Designing a minibinder against an Aureivirga LysM protein

How can a small helical protein grip a surface that is partly oily and partly charged? This site sets tryptophan, leucine and tyrosine near a run of acidic residues, so a binder must cover nonpolar groups without leaving charges buried and unpaired. The target is a LysM peptidoglycan-binding domain-containing protein from Aureivirga, possibly just one domain of it.

Target sequence: MKINSDGTNIIYNEKVLRIFEYDKKDRPMRMVSVNRKSYTVAKLVCEAWNGLPEDEKMIAKHKYCFTDDHYRNLYWGKRGENKLVRSKLSKISSEDIPVIIDRIKKGDTLKKIAADYGTSDTSIGRVKRRYLK

Starting binder, 76 residues: MSPEERRREALRRAILKLAAEGRFPERYRRAAENFLRAAENEPRDPEQFENFLRGMIRRFRRNDPELLRRLERAAQ

Predicted starting complex, target first:
């Protein structure tokens, strides 16, 4: 199986796999089917580009945006350890994080930043706590 | 070359050697193949290779210590 760095092109037995979305609540997951079994794109990218999990029970988790399956946005973590609130953070991409952090450092209010991204100041506060320090 | 870099290179070579000799356990065959691709990509992203190698070593230490001992012997 050949997988590019962000899981947008997955080849199995010389065929490009169809990527489909499974949306459980407000957390879409990109998936592929191989031999009648479904696999998350995040898991496949993380295995191919980041290697094996230390513990077999670990799952592929997102560092920033939950819709970005690039291997640099993925890590092996324990179930339930993701501190980001998905519904409001789905409006924040991985490219937005450095910009948001810079604005916070320059003194922009969380409310002003939240308005510009169409999210809540609570969600911007969570970004600050996770990525600034 | 630092001692840590020498250790990493020695373990890289040991993993490649076991994979090439067909001695890598089947349950880790895909991981070995992915490691070879990470090694080919290392000039583009050295941090990825480092993380991949550390992740494999930690997994083997936790779940398959005999394999880790074999890799360490092959690295000497």
């Amino acid at each position: 199986m050949k997988i590019n760095s962000d899981g947008t092109n997955i080849i199995y037995n010389e065929k490009v796999l169809r990527i489909f979305e499974y949306d459980k609540k407000d957390r879409p997951m990109r998936m592929v089917s191989v031999n009648r079994k479904s696999y998350t794109v995040a898991k496949l990218v993380c295995e191919a580009w980041n290697g094996l999990p230390e513990d077999e029970k670990m799952i592929a988790k997102h560092k920033y945006c939950f819709t970005d399956d690039h291997y640099r946005n993925l890590y092996w973590g324990k179930r339930g350890e993701n501190k980001l609130v998905r519904s409001k953070l789905s409006k924040i991409s991985s490219e937005d994080i450095p910009v948001i952090i810079d604005r916070i450092k320059k003194g922009d209010t969380l409310k002003k930043i939240a308005a510009d991204y169409g999210t809540s100041d609570t969600s911007i506060g969570r970004v600050k706590r996770r990525y600034l320090k | 070359m630092s001692p840590e870099e020498r250790r990493r290179e020695a373990l890289r070579r040991a993993i490649l050697k076991l994979a090439a000799e067909g001695r890598f356990p089947e349950r880790y065959r895909r991981a070995a193949e992915n490691f070879l691709r990470a090694a080919e990509n290392e000039p583009r992203d050295p941090e990825q290779f480092e993380n991949f190698l550390r992740g494999m070593i930690r997994r083997f230490r936790r779940n398959d210590p005999e394999l880790l001992r074999r890799l360490e012997r092959a690295a000497q």

All structures and effects on binding here are computed, not measured.

At the start, helix 2 of the binder rests on target A48 and L52, while helix 3 runs past target W49 to the acidic loop of E54, D55 and E56. Every mutation is in the binder, and each mutant is compared with the reference, the best design so far.

1. Is N to A at position 34, in helix 2, a gain-of-affinity substitution? Prediction: No, it sharply reduces affinity. Binder N34 packs against target A48, and with alanine the model finds no reliable bound arrangement. Trimming the side chain may remove support that this particular interface needs. The starting design remains the reference.

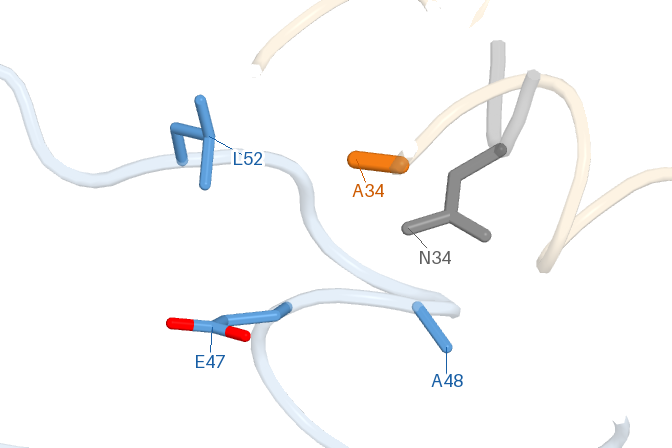
N to A at position 34 near target E47, A48 and L52, with the old side chain gray, the new one orange and target residues blue. These views use one predicted model apiece and draw its polar contacts as dashes; only those that persist from model to model count as bonds in the text.

2. What do E to I at position 47 and F to Y at position 52, both in helix 3, do to the strength of the complex? Prediction: They weaken it greatly. Binder E47 only grazes target R72, while binder F52 lies against target W49, N50 and G51. The mutant has no dependable placement. Removing a charge or burying a hydroxyl could each be costly, and neither mutation is kept.

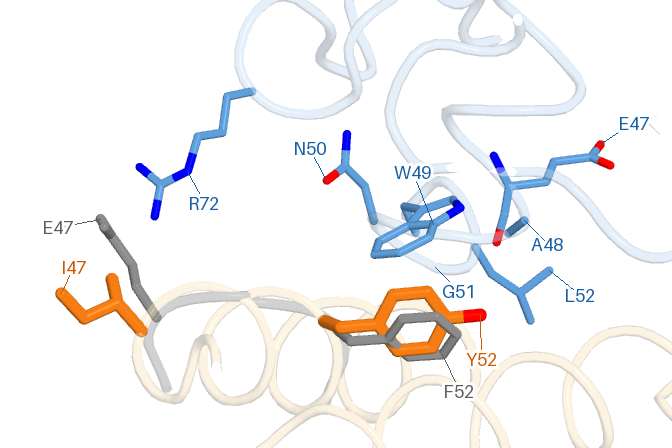
E to I at position 47 and F to Y at position 52, overlaid on the reference pose near target W49, N50, G51 and R72.

3. Do R to I at position 30, in helix 2, and F to L at position 52 strengthen binding to the target? Prediction: Yes, they strengthen it. Position 30 has no stable target contact before or after. Binder L52 sits on target A48 and W49, whereas phenylalanine covered W49 through G51. Binder R37 now meets target K2, and binder E47 packs and hydrogen-bonds with target Y71. Binder D45 releases target Y71 and R72, and binder Q48 loses its hydrogen bond to the target W49 backbone. The smaller leucine may let the helix reseat, though the credit belongs to the pair. This mutant becomes the reference.

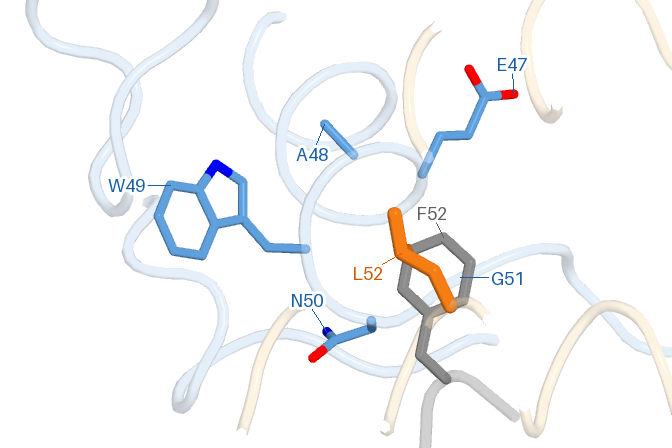
F to L at position 52 beside target A48, W49, N50 and G51.

4. With E to W at position 47 and R to Y at position 62, both in helix 3, which way does binding move? Prediction: Steeply downward. Binder E47 by now has a salt bridge to target R72 alongside its contacts with Y71, and binder R62 leans on target E54. The mutant cannot be placed with confidence, plausibly because each aromatic replaces a charge that complements the target. The reference stands.

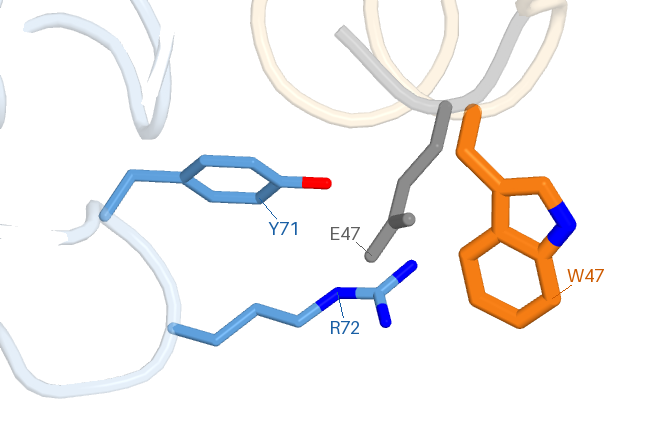
E to W at position 47, overlaid on the reference pose near target Y71 and R72.

5. Does the mutant with E to Y at position 42, in a loop, and M to F at position 56, in helix 3, outperform the reference at binding? Prediction: Yes, it does. Neither residue at position 42 holds a target contact. Binder M56 only brushes target L52, but F56 packs against it, and binder R58 gains contact with target E54. A broad ring probably covers the leucine better, although its effect is not isolated. Both mutations carry forward.

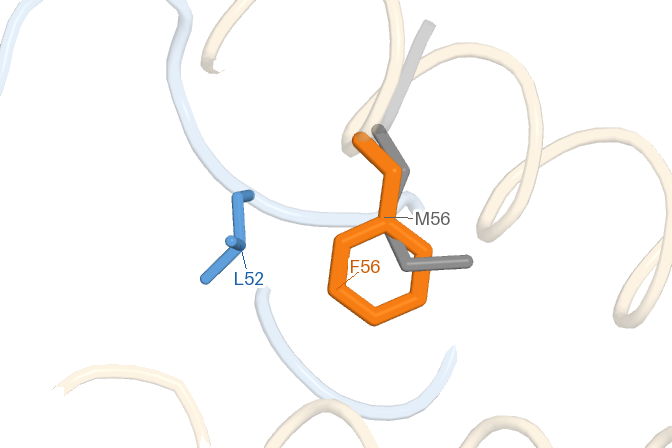
M to F at position 56 beside target L52.

6. Is A to E at position 74, in helix 4, positive, negative or null for affinity? Prediction: Null, most likely. Neither alanine nor glutamate makes lasting contact with the target, so the new charge presumably has little to act on. The reference keeps A74.

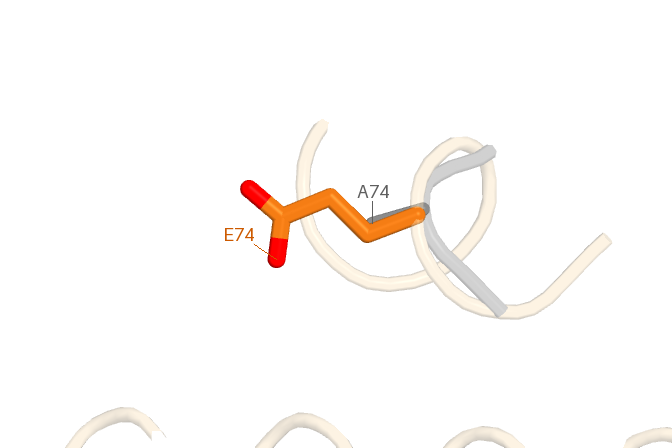
A to E at position 74, with no target residue close enough to draw.

7. Do N to H at position 51 and R to E at position 59, both in helix 3, bring a gain of affinity? Prediction: No, they reduce it severely. Binder N51 hydrogen-bonds to the backbone of target W49 and touches N50. Binder R59 packs on target L52 and E56, hydrogen-bonds to the P53 backbone and pairs with the E56 charge. No convincing complex emerges for the mutant. Glutamate would likely repel this acidic loop, and histidine may fit poorly where the amide sits. Both are dropped.

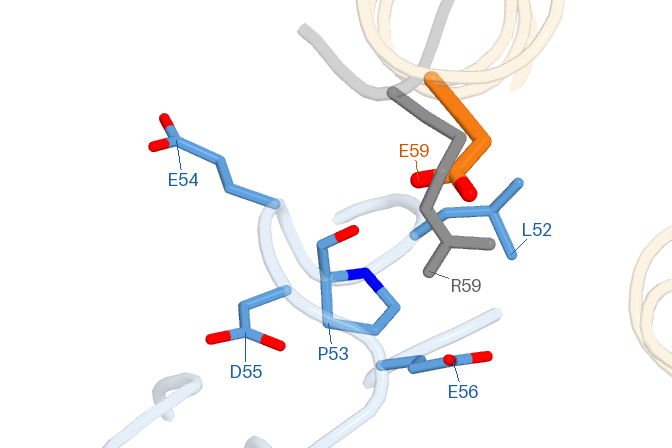
R to E at position 59 near target L52, P53, E54, D55 and E56.

8. What do A to L at position 31, in helix 2, and R to L at position 62 do to the strength of the complex? Prediction: They weaken it greatly. Binder L31 touches target L52, as alanine does, but binder L62 gives up the arginine's packing on target E54 and D55 and its salt bridge to D55. Binder Y28 and F56 leave target L52, and binder L52 leaves target W49. New contacts, from binder F60 to target L52 and binder E33 to the target M1 backbone, evidently do not compensate. Crowding at position 31 and the lost charge may both contribute. The reference is unchanged.

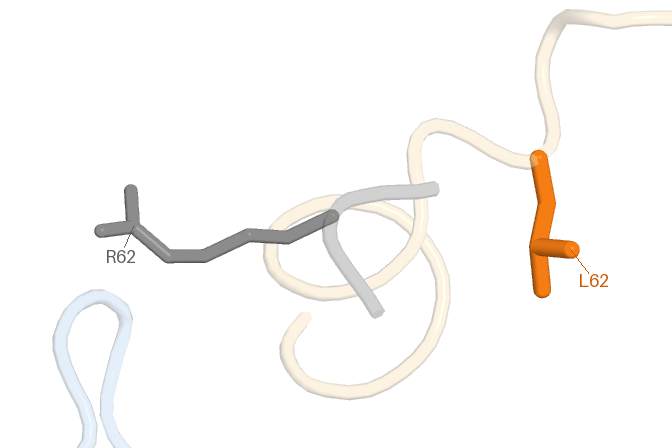
R to L at position 62, with the old binder overlaid on the new pose and no target residue close enough to draw.

9. Does L to Y at position 18, in helix 1, strengthen binding? Prediction: Yes, it does. Neither side chain engages the target steadily, and binder R59 even loses its salt bridge to target E56. The contacts do not explain this result. Y18 joins the reference.

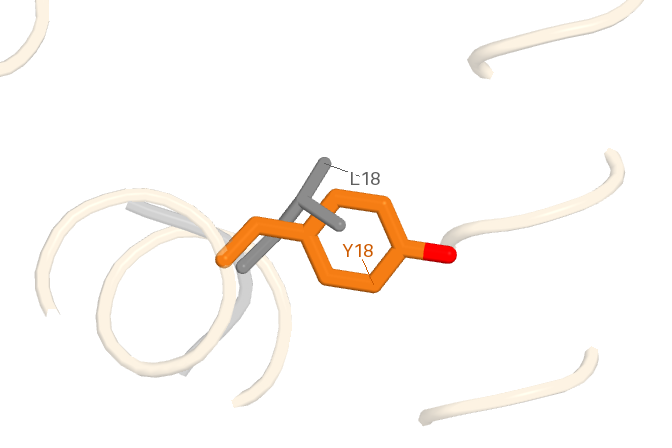
L to Y at position 18, with no target residue close enough to draw.

10. Which way does binding move with Q to R at position 48, in helix 3, and R to L at position 62? Prediction: Far downward. Binder Q48 hydrogen-bonds to the target A48 backbone and lies against W49, while binder R62 pairs with target D55. The mutant's placement is uncertain. A long, charged arginine may not fit the glutamine's niche, and leucine cannot form a salt bridge. Neither is retained.

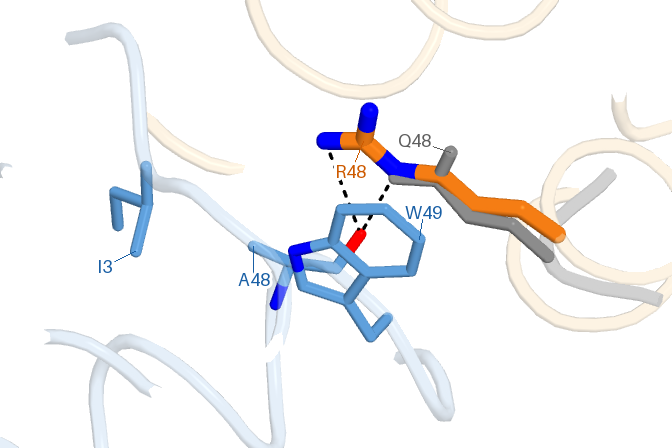
Q to R at position 48 near target I3, A48 and W49.

11. Does the mutant with N to D at position 51 and L to R at position 52 outperform the reference at binding? Prediction: No, it underperforms by a wide margin. Binder N51 hydrogen-bonds to the backbone of target W49, and binder L52 packs on that same residue. The mutant yields no trustworthy complex. Aspartate lacks the amide's hydrogen-bond donor, and arginine brings charge to a nonpolar contact, so either could be responsible. The reference stays.

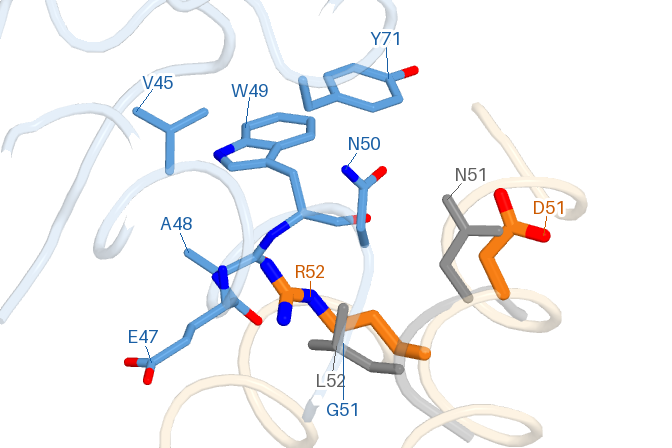
N to D at position 51 and L to R at position 52, overlaid on the reference pose near target A48, W49 and N50.

12. Are N to A at position 51 and R to F at position 59 positive, negative or null for affinity? Prediction: Strongly negative, most likely. In the reference, binder N51 hydrogen-bonds to the backbone of target W49, and binder R59 to that of target P53 and E54. Neither new side chain can do this, which may be why the model cannot settle on a pose. Both are discarded.

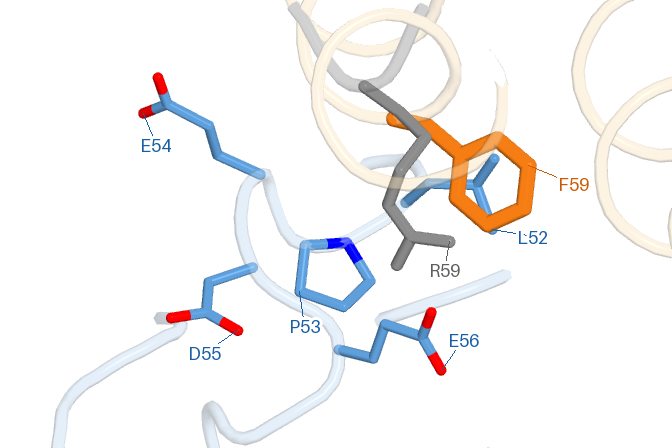
R to F at position 59, overlaid on the reference pose near target L52, P53, E54 and E56.

13. Do Q to N at position 48 and N to F at position 63, both in helix 3, bring a gain of affinity? Prediction: No, affinity falls sharply. Binder Q48 reaches the target A48 backbone, while binder N63 only skims target E54 and E56. The mutant has no reliable docking. The shorter amide may fall short of its partner, or the ring may sit poorly beside the acids. The reference holds.

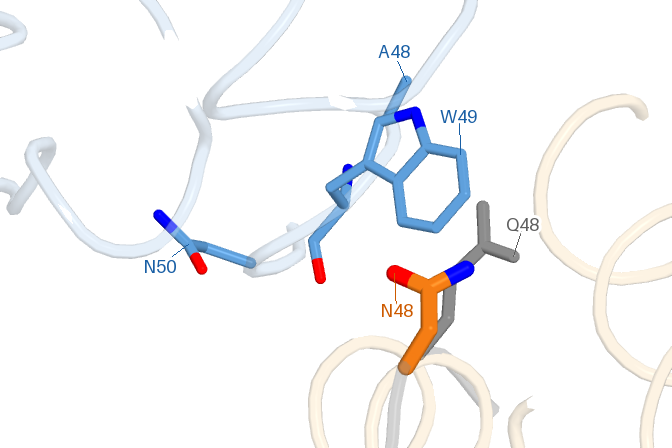
Q to N at position 48, overlaid on the reference pose near target A48, W49 and N50.

14. What do K to R at position 17, in helix 1, and N to A at position 34 do to the strength of the complex? Prediction: They strengthen it. Position 17 has no persistent target contact either way, and binder A34 packs on target A48 as asparagine does. Binder E33 gains a hydrogen bond to the target M1 backbone, and binder R58 and R59 gain salt bridges to target E54 and E56, respectively. Binder L52 loses target W49, binder R59 its bond to the target E54 backbone, and binder R62 its packing on target D55. The contrast with mutant 1 suggests that the effect of alanine depends on the surrounding sequence, whether R17 or the earlier mutations. This mutant becomes the reference.

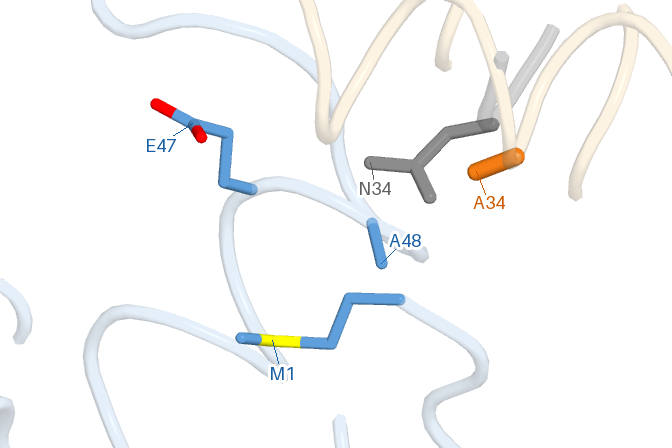
N to A at position 34 near target M1, E47 and A48.

15. Does E to P at position 47 strengthen binding? Prediction: No, binding gets much weaker. Binder E47 packs and hydrogen-bonds with target Y71 and forms a salt bridge with R72. With proline, no credible complex appears. The loss of the carboxylate is a likely cause, and proline may also distort helix 3. E47 stays.

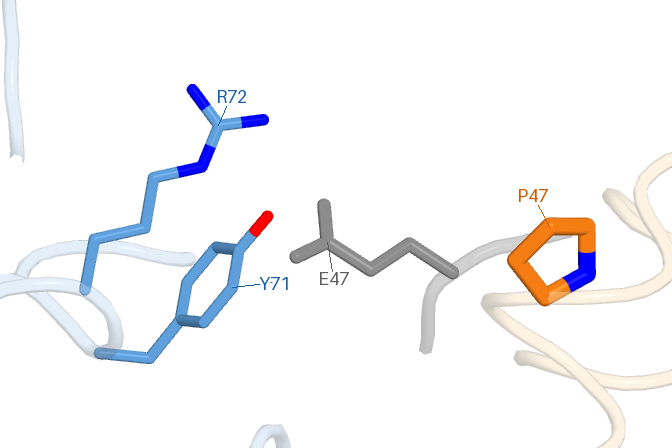
E to P at position 47, overlaid on the reference pose near target Y71 and R72.

16. With E to L at position 47, which way does binding move? Prediction: Sharply downward. Leucine suits a helix, but cannot reproduce glutamate's polar bonds to target Y71 and R72, and the binder's placement again becomes uncertain. This points to the missing carboxylate, a loss shared with the isoleucine, tryptophan and proline mutants. The reference is retained.

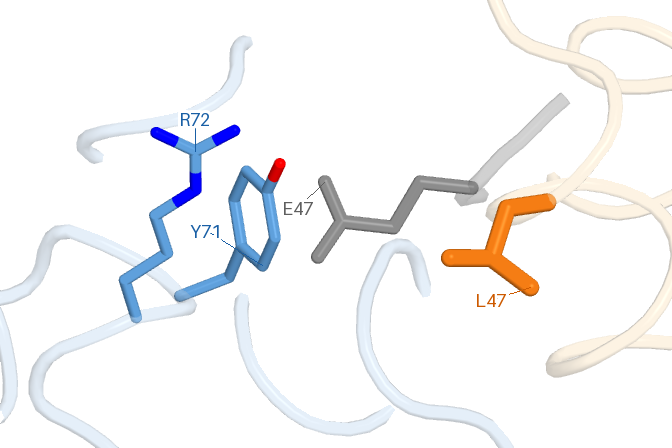
E to L at position 47, overlaid on the reference pose near target Y71 and R72.

The best design overall is mutant 14, which has a confidently modelled interface and is predicted to bind far better than the start. It carries R17, Y18, I30, A34, Y42, L52 and F56, and its I30 now packs on target E47.

Final binder: MSPEERRREALRRAILRYAAEGRFPERYRIAAEAFLRAAENYPRDPEQFENLLRGFIRRFRRNDPELLRRLERAAQ

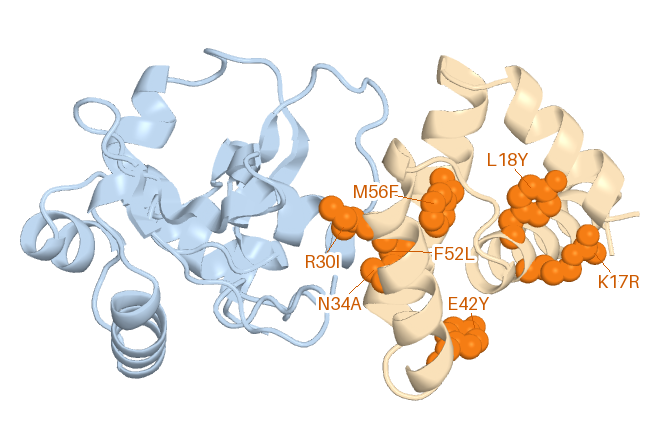
The final complex, with the target pale blue, the binder pale orange and side chains that differ from the start as orange spheres.

What does this target want from a binder? The predictions favor a nonpolar center, with binder Y28, A31 and F56 around target L52, and compact binder A34 and L52 against target A48, although A34 is favored only in the later sequence. Beside these, the amides of binder Q48 and N51 bond to the backbone of target A48 and W49, and binder E33 and R37 to that of target M1. Complementary charges flank the center: binder R58, R59 and R62 face the target's acidic loop, and binder E47 meets target Y71 and R72.

The predictions argue most directly against a nonpolar residue at binder position 47. They also disfavor replacing the amides at 48 and 51 or the arginines at 59 and 62, adding bulk at 31, and placing a polar group at 52, though that evidence comes entirely from paired mutations.